The target was a bacterial GIY-YIG domain-containing protein with the sequence: MNEKVYFVYLLASGRNGTLYAGSTSHLVHRVFQHKSGTFDGFTRMHRVDRLVWFEVHGSAREMVVRERRIKEWQRAWKIELIEAMNPRWHDLYGELLGGVSLRPE

The starting binder was a 119-residue nanobody with the sequence: EVQLVESGGGVVQPGGSLRLSCAASGFTFSKHSMSWVRQAPGKGPEWVSSIFSRRGIPMYADSVKGRFTISRDNSKNTLYLQMNSLRPEDTALYYCAKDFFFNGYIERSSQGTLVTVSS

Structure prediction before any mutation:
Amino acid sequence: MNEKVYFVYLLASGRNGTLYAGSTSHLVHRVFQHKSGTFDGFTRMHRVDRLVWFEVHGSAREMVVRERRIKEWQRAWKIELIEAMNPRWHDLYGELLGGVSLRPE
Amino acid sequence: EVQLVESGGGVVQPGGSLRLSCAASGFTFSKHSMSWVRQAPGKGPEWVSSIFSRRGIPMYADSVKGRFTISRDNSKNTLYLQMNSLRPEDTALYYCAKDFFFNGYIERSSQGTLVTVSS
């Protein structure tokens, strides 16, 4: 039985760069869309495609509430969130692909 | 065949501690992110924690952050969850999962280990 999970994430254009907050039920696919420029004009235009942070949620409601809150945060608070998990701002996308097959559901 | 066998569950009082283990076989353990998931009676599965394969970066649900610690030992193909300051709401069946949930789904392929926190 497959149980659905949800993600809130932050993208960056680079270390200490421009940030984008989003949410999705398909994190690997969504980040791929950002990197290929096929999802969002802002992230395409500003090359905001490095996955620097994310959270997993068990419900869509929790995901939506958390995303809304993070979008309203000051930049300094978003940086604290990123650096607590990922102090060097590594692109975590490679970590997702390390053991994960990109397959349709 | 992928096999995951959990152990270390039991009955403990609030404030107590338990250490869960997940023995893995049938795949290259070191190449896969691993997760702990719990399911309380009558409820759907809840993600608890994950650890990445390459950099060992841990992630936690807000409800367990600061109390639980995920770790792995690639030489023993074993995933761990150290649970401290346990609360009654932590009562659940705990199981580990291979990284497929990054495709948006959690799939249970093991029996799990029961944790009961009661006074």
């Amino acid at each position: 039985m497959n149980e659905k999970v949800y993600f809130v994430y932050l993208l960056a254009s680079g270390r200490n760069g421009t940030l984008y907050a989003g949410s999705t039920s398909h994190l690997v696919h969504r980040v791929f869309q950002h990197k290929s420029g096929t999802f969002d004009g802002f992230t395409r235009m500003h090359r905001v495609d490095r996955l620097v942070w994310f959270e997993v949620h068990g419900s869509a409601r929790e995901m939506v509430v958390r995303e809304r809150r993070i979008k309203e945060w000051q930049r300094a608070w978003k940086i604290e969130l990123i650096e607590a998990m990922n102090p060097r701002w590594h692109d975590l996308y490679g970590e997702l692909l390390g053991g994960v097959s990109l397959r349709p559901e | 065949e992928v096999q995951l066998v959990e152990s270390g569950g039991g009955v403990v009082q609030p404030g107590g501690s338990l250490r869960l283990s997940c023995a893995a076989s049938g795949f290259t353990f070191s190449k896969h992110s691993m997760s702990w998931v719990r399911q309380a009676p009558g409820k759907g599965p809840e993600w608890v924690s994950s650890i990445f394969s390459r950099r060992g970066i841990p992630m936690y649900a807000d409800s367990v952050k600061g109390r639980f610690t995920i770790s792995r030992d690639n030489s023993k193909n074993t995933l761990y969850l150290q649970m401290n300051s346990l609360r009654p709401e932590d009562t659940a069946l705990y199981y580990c999962a291979k990284d497929f949930f990054f495709n948006g789904y959690i799939e249970r392929s093991s029996q799990g280990t029961l944790v009961t926190v009661s006074s």

The site comprised a hydrophobic surface formed by target strand residues V5, F7, F54 and V56 and helix residues V28, M85, L92, L96 and L97, together with the target's acidic E95, N-terminal segment and G98–V100 loop. The starting nanobody met target F54 and E95 with CDR2, reached target V5 and V28 with CDR3, and touched target G99 with CDR1. Numbering is sequential along each chain and follows no antibody scheme; residues not marked as the target's belong to the binder. All structures and effects were computational predictions, and none was confirmed by experiment.

Had the binder taken on F to D at position 52 and F to E at position 101, the predicted result would have been a severe loss of binding. In the starting design, F52 lay against target F54, L92 and E95, and F101 against target V5. The mutant could not be placed reliably, plausibly because two carboxylates were ill suited to a largely nonpolar surface that already carried an acid.

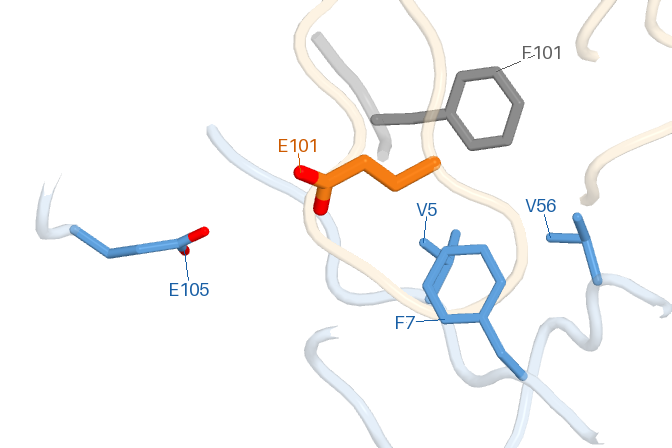
F to E at position 101, overlaid on the earlier pose, with the old side chain in gray, the new in orange, and target V5, F7, V56 and E105 in blue. In every panel, a dashed line is a polar contact in that particular model; the text counts only contacts that most of the models share.

Modeled next were F to L at position 52, R to N at position 55 and F to L at position 101, which together appeared to enhance binding. L52 retained target F54 and E95 but not L92, and L101 contacted target F54 in place of V5. N55 gave up a salt bridge to target E95 while keeping a backbone hydrogen bond, and that glutamate gained a salt bridge from R54 and a hydrogen bond from S53. No single mutation could be credited, and all three entered the current lead.

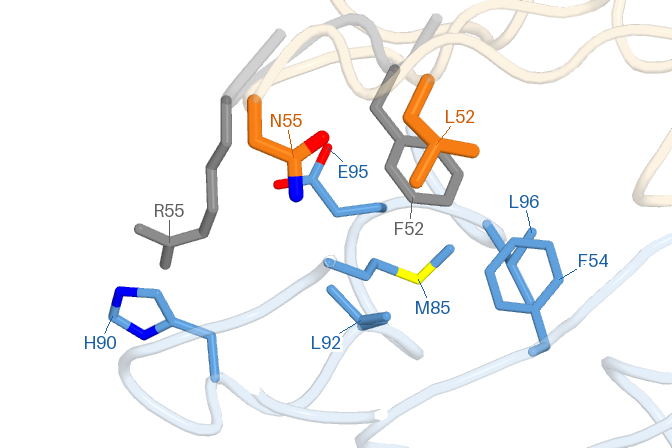
F to L at position 52 and R to N at position 55, with target F54, L92 and E95.

Our model suggested that M to A at position 59, G to L at position 104 and Y to H at position 105 greatly hindered recognition of the target. M59 had rested on target F54, whereas G104 and Y105 only grazed the target's N-terminal region. No dependable complex emerged. Lost methionine packing or crowding at the former glycine could have been responsible.

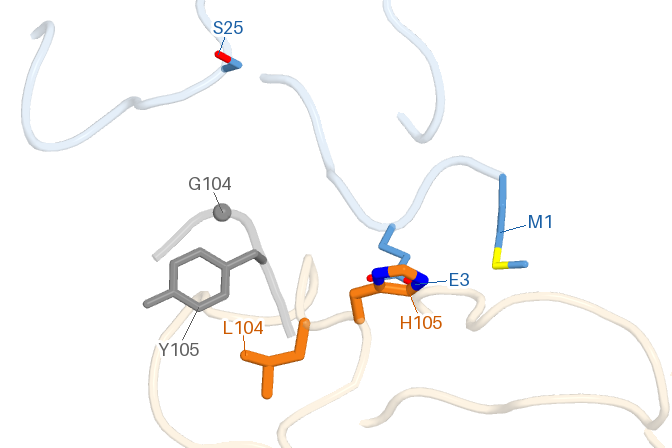
G to L at position 104 and Y to H at position 105, overlaid on the earlier pose beside target M1, E3 and S25.

On this prediction, S to N at position 53 with L to T at position 101 made binding much weaker. S53 had hydrogen-bonded to target E95, and L101 had contacted target F54. The mutant's placement was uncertain, but a shorter, more polar threonine would probably cover that aromatic ring poorly, and asparagine might not reproduce the serine's bond.

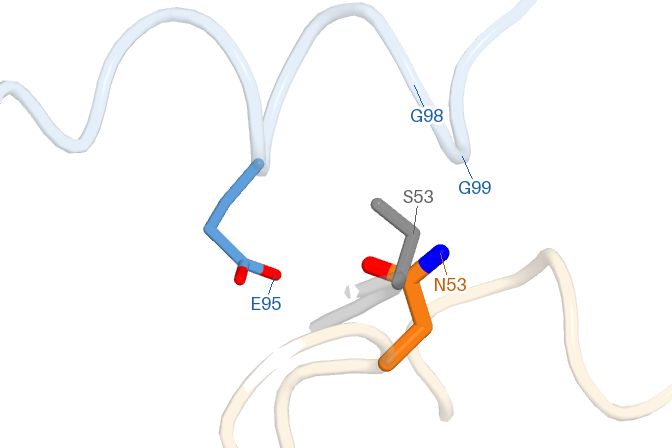
S to N at position 53, with target E95, G98 and G99.

What L to I at position 52, F to M at position 100 and I to K at position 106 did to predicted binding was weaken it sharply. In the current lead, L52 met target F54 and E95, F100 met target V5, and I106 lay at the edge of target E3. The mutant had no well-defined binding mode, and the earlier contacts did not reveal which mutation was responsible.

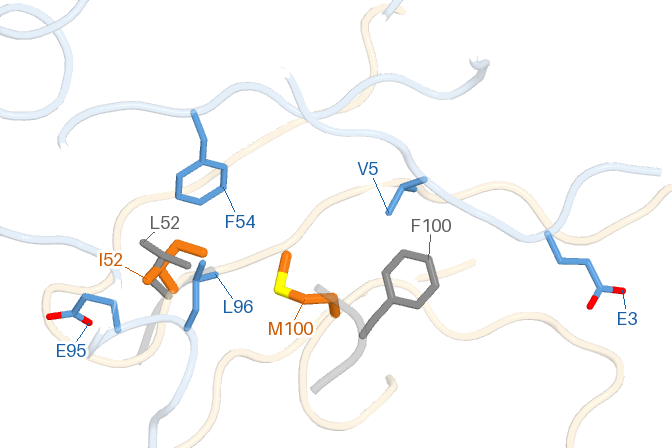
L to I at position 52 and F to M at position 100, overlaid on the earlier pose near target V5, F54 and E95.

Had the binder acquired S to A at position 53, I to M at position 57 and D to F at position 99, the expected result would have been weaker binding. In a shifted pose, M57 added target F54 to its contact with target M85, and F99 met target V5 and F7 where aspartate had met target V100. However, A53 could not supply the hydroxyl bond to target E95, and K31 and H32 lost contacts with target G99. The added nonpolar packing apparently did not compensate.

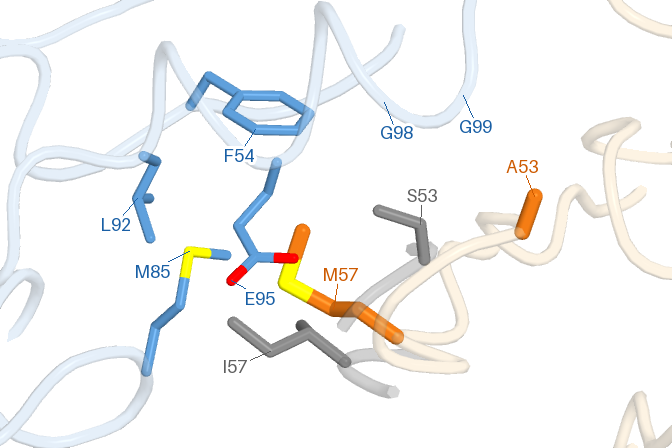
I to M at position 57 and S to A at position 53, with target F54, M85, E95 and G99.

The mutation modeled in this case was H to S at position 32, and it appeared to impair binding. The histidine ring in CDR1 had lain against target G99, whereas serine scarcely reached target G98 and G99. Although N103 gained a backbone hydrogen bond to target H26, the smaller side chain probably left this glycine-rich loop less well covered.

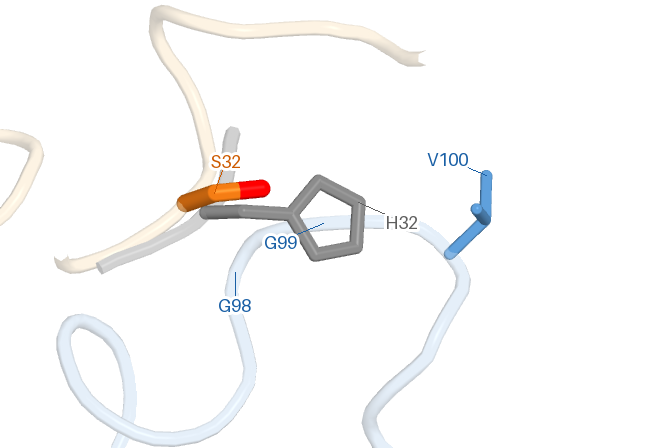
H to S at position 32, with target G98, G99 and V100.

The model indicated that R to F at position 54, F to H at position 100 and F to W at position 102 strongly hindered recognition. R54 had formed a salt bridge with target E95, F100 had covered target V5, and F102 had sat among target V28, L97 and V100. No credible pose was obtained. Loss of the charge pair, added polarity and the bulk of tryptophan were all possible causes.

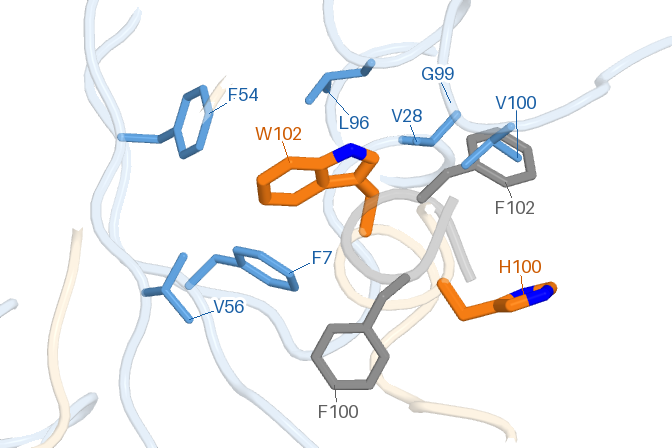
F to W at position 102 and F to H at position 100, with target F7, V28, F54, L96 and V100.

As predicted here, F to L at position 102 made binding stronger. Leucine kept target V28 and V100 and exchanged target L97 for L96, suggesting that a smaller aliphatic group fitted better against these helices. Elsewhere, M59, Y95 and F100 gained contacts with target M85, M1 and E3, respectively. The improvement came despite loss of the H32 contact with target G99, the R54 salt bridge and the S53 bond to the side chain of target E95. This mutant became the current lead.

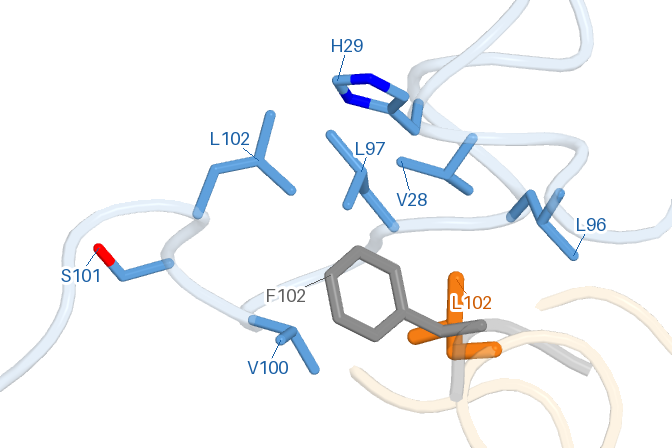
F to L at position 102, with target V28, L96, L97 and V100.

The computed effect of R to S at position 54 and I to S at position 106 was to weaken binding greatly. R54 had lain along target G94 and E95, while I106 had both packed against target M1 and formed a main-chain hydrogen bond with it. The mutant was not positioned with any certainty, perhaps because two small polar residues removed packing from separate parts of the interface at once.

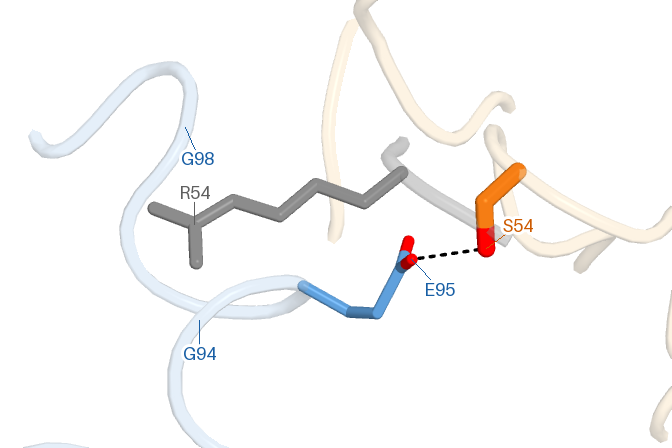
R to S at position 54, with target G94, E95 and G98.

Had the binder taken on S to N at position 53 alone, the predicted result would have been reduced binding. In the current lead, S53 bonded to the backbone of target E95 through both its main chain and its hydroxyl. N53 only brushed target E95 and G98, and L102 lost target L96. The longer amide apparently could not match serine's close approach.

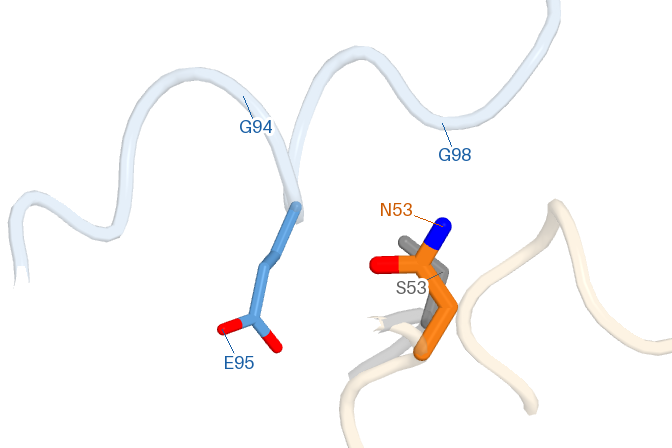
S to N at position 53, with target G94, E95 and G98.

Also modeled were N to T at position 55, I to Y at position 57 and I to L at position 106, which appeared to impair binding severely. The pose moved, and Y57 settled against target A84 and M85, where isoleucine had made only glancing contact. T55, however, lacked the hydrogen bonds of N55 to target E95, and L106 lost target M1 without finding a stable partner. These losses probably outweighed the tyrosine's packing.

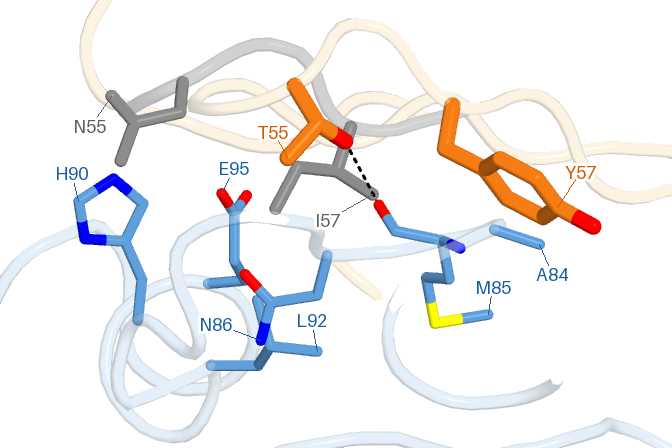
I to Y at position 57 and N to T at position 55, with target A84, M85, N86 and E95.

Our model suggested that R to K at position 54 with F to L at position 100 enhanced recognition of the target. K54 no longer contacted target G94 but added a backbone hydrogen bond to target E95, and L100 kept target V5 while releasing target E3. As the pose adjusted, L52 regained target F54, G104 moved its main-chain bond from target E3 to V5, and I106 paired with the backbone of target E3. This strand-like pairing may have contributed, although the two mutations were not separated. Both were carried into the current lead.

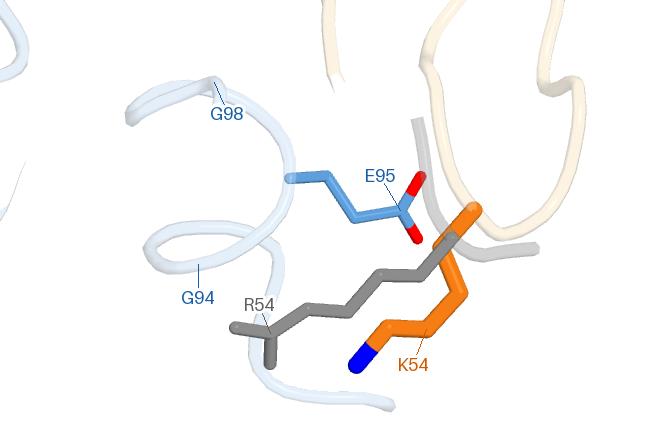
R to K at position 54, with target G94, E95 and G98.

On this prediction, I to M at position 57 made binding weaker. Methionine preserved the isoleucine's contact with target M85 and extended to target L92, but L52 lost target F54. The longer side chain may have disturbed neighboring packing, though the contacts alone did not settle the cause.

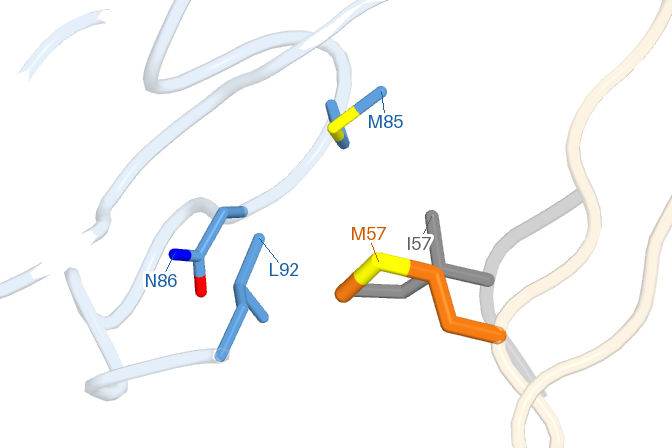
I to M at position 57, with target M85, N86 and L92.

What D to F at position 99 and G to N at position 104 did to modeled binding was weaken it drastically. D99 had made only marginal contact with target G98, whereas G104 had paired with the backbone of target V5. The mutant yielded no trustworthy complex. A side chain at position 104 may have obstructed the close approach of CDR3, consistent with the earlier leucine mutant, but neither substitution was examined alone.

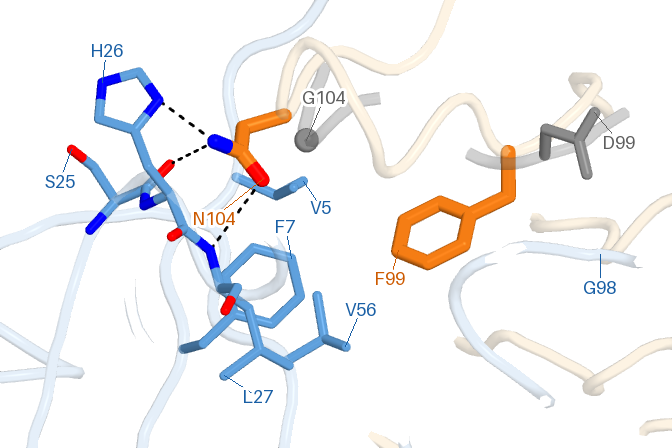
G to N at position 104 and D to F at position 99, with target V5, F7, S25 and G98.

Had the binder acquired L to K at position 52, the expected result would have been a large loss of binding. Leucine had contacted target F54, L92 and E95, but lysine left the two hydrophobic residues and lay against target G94 and E95. In the displaced pose, S53 and K54 lost hydrogen bonds to target E95. A charge was probably too costly to bury here, even beside a glutamate.

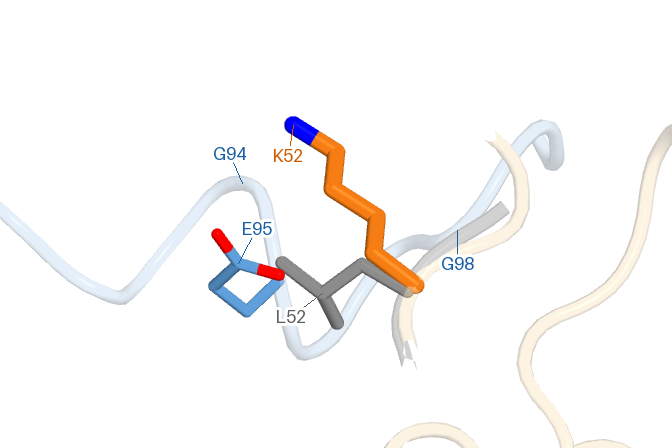
L to K at position 52, with the previous binder overlaid on the new pose near target G94, E95 and G98.

The best design carried F to L at positions 52, 100, 101 and 102, R to K at position 54 and R to N at position 55. It was predicted to bind far better than the starting nanobody, with a confidently modeled interface. Its sequence was: EVQLVESGGGVVQPGGSLRLSCAASGFTFSKHSMSWVRQAPGKGPEWVSSILSKNGIPMYADSVKGRFTISRDNSKNTLYLQMNSLRPEDTALYYCAKDLLLNGYIERSSQGTLVTVSS

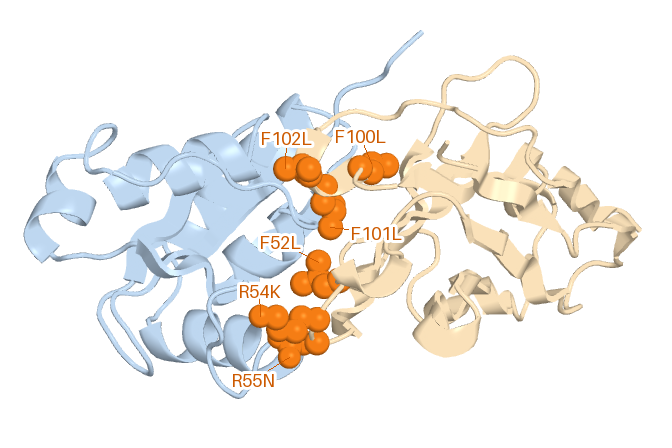
The final complex, with the target in pale blue, the binder in pale orange and the side chains that differ from the start as orange spheres.

Overall, the predictions favored moderately sized aliphatic side chains on the target's hydrophobic surface: L52 against target F54 and L92, L100 against target V5, L101 against target F7, F54 and L96, and L102 against target V28 and L97. Only at position 102 was the advantage of leucine over phenylalanine isolated. W47, I57 and M59 extended the packing across target V56, M85 and F54. Around target E95, the favored arrangement was a hydrogen-bond network from S53, K54 and N55, with no salt bridge required. H32 covered the target's glycine loop, while G104 and I106 paired with the backbone of target V5 and E3.

The single mutants argued against lysine at position 52, asparagine at 53, serine at 32 and methionine at 57. With less certainty, the combined mutants argued against an acid at position 52, polar residues at 100, 101 or 106, phenylalanine at 99, and replacement of G104.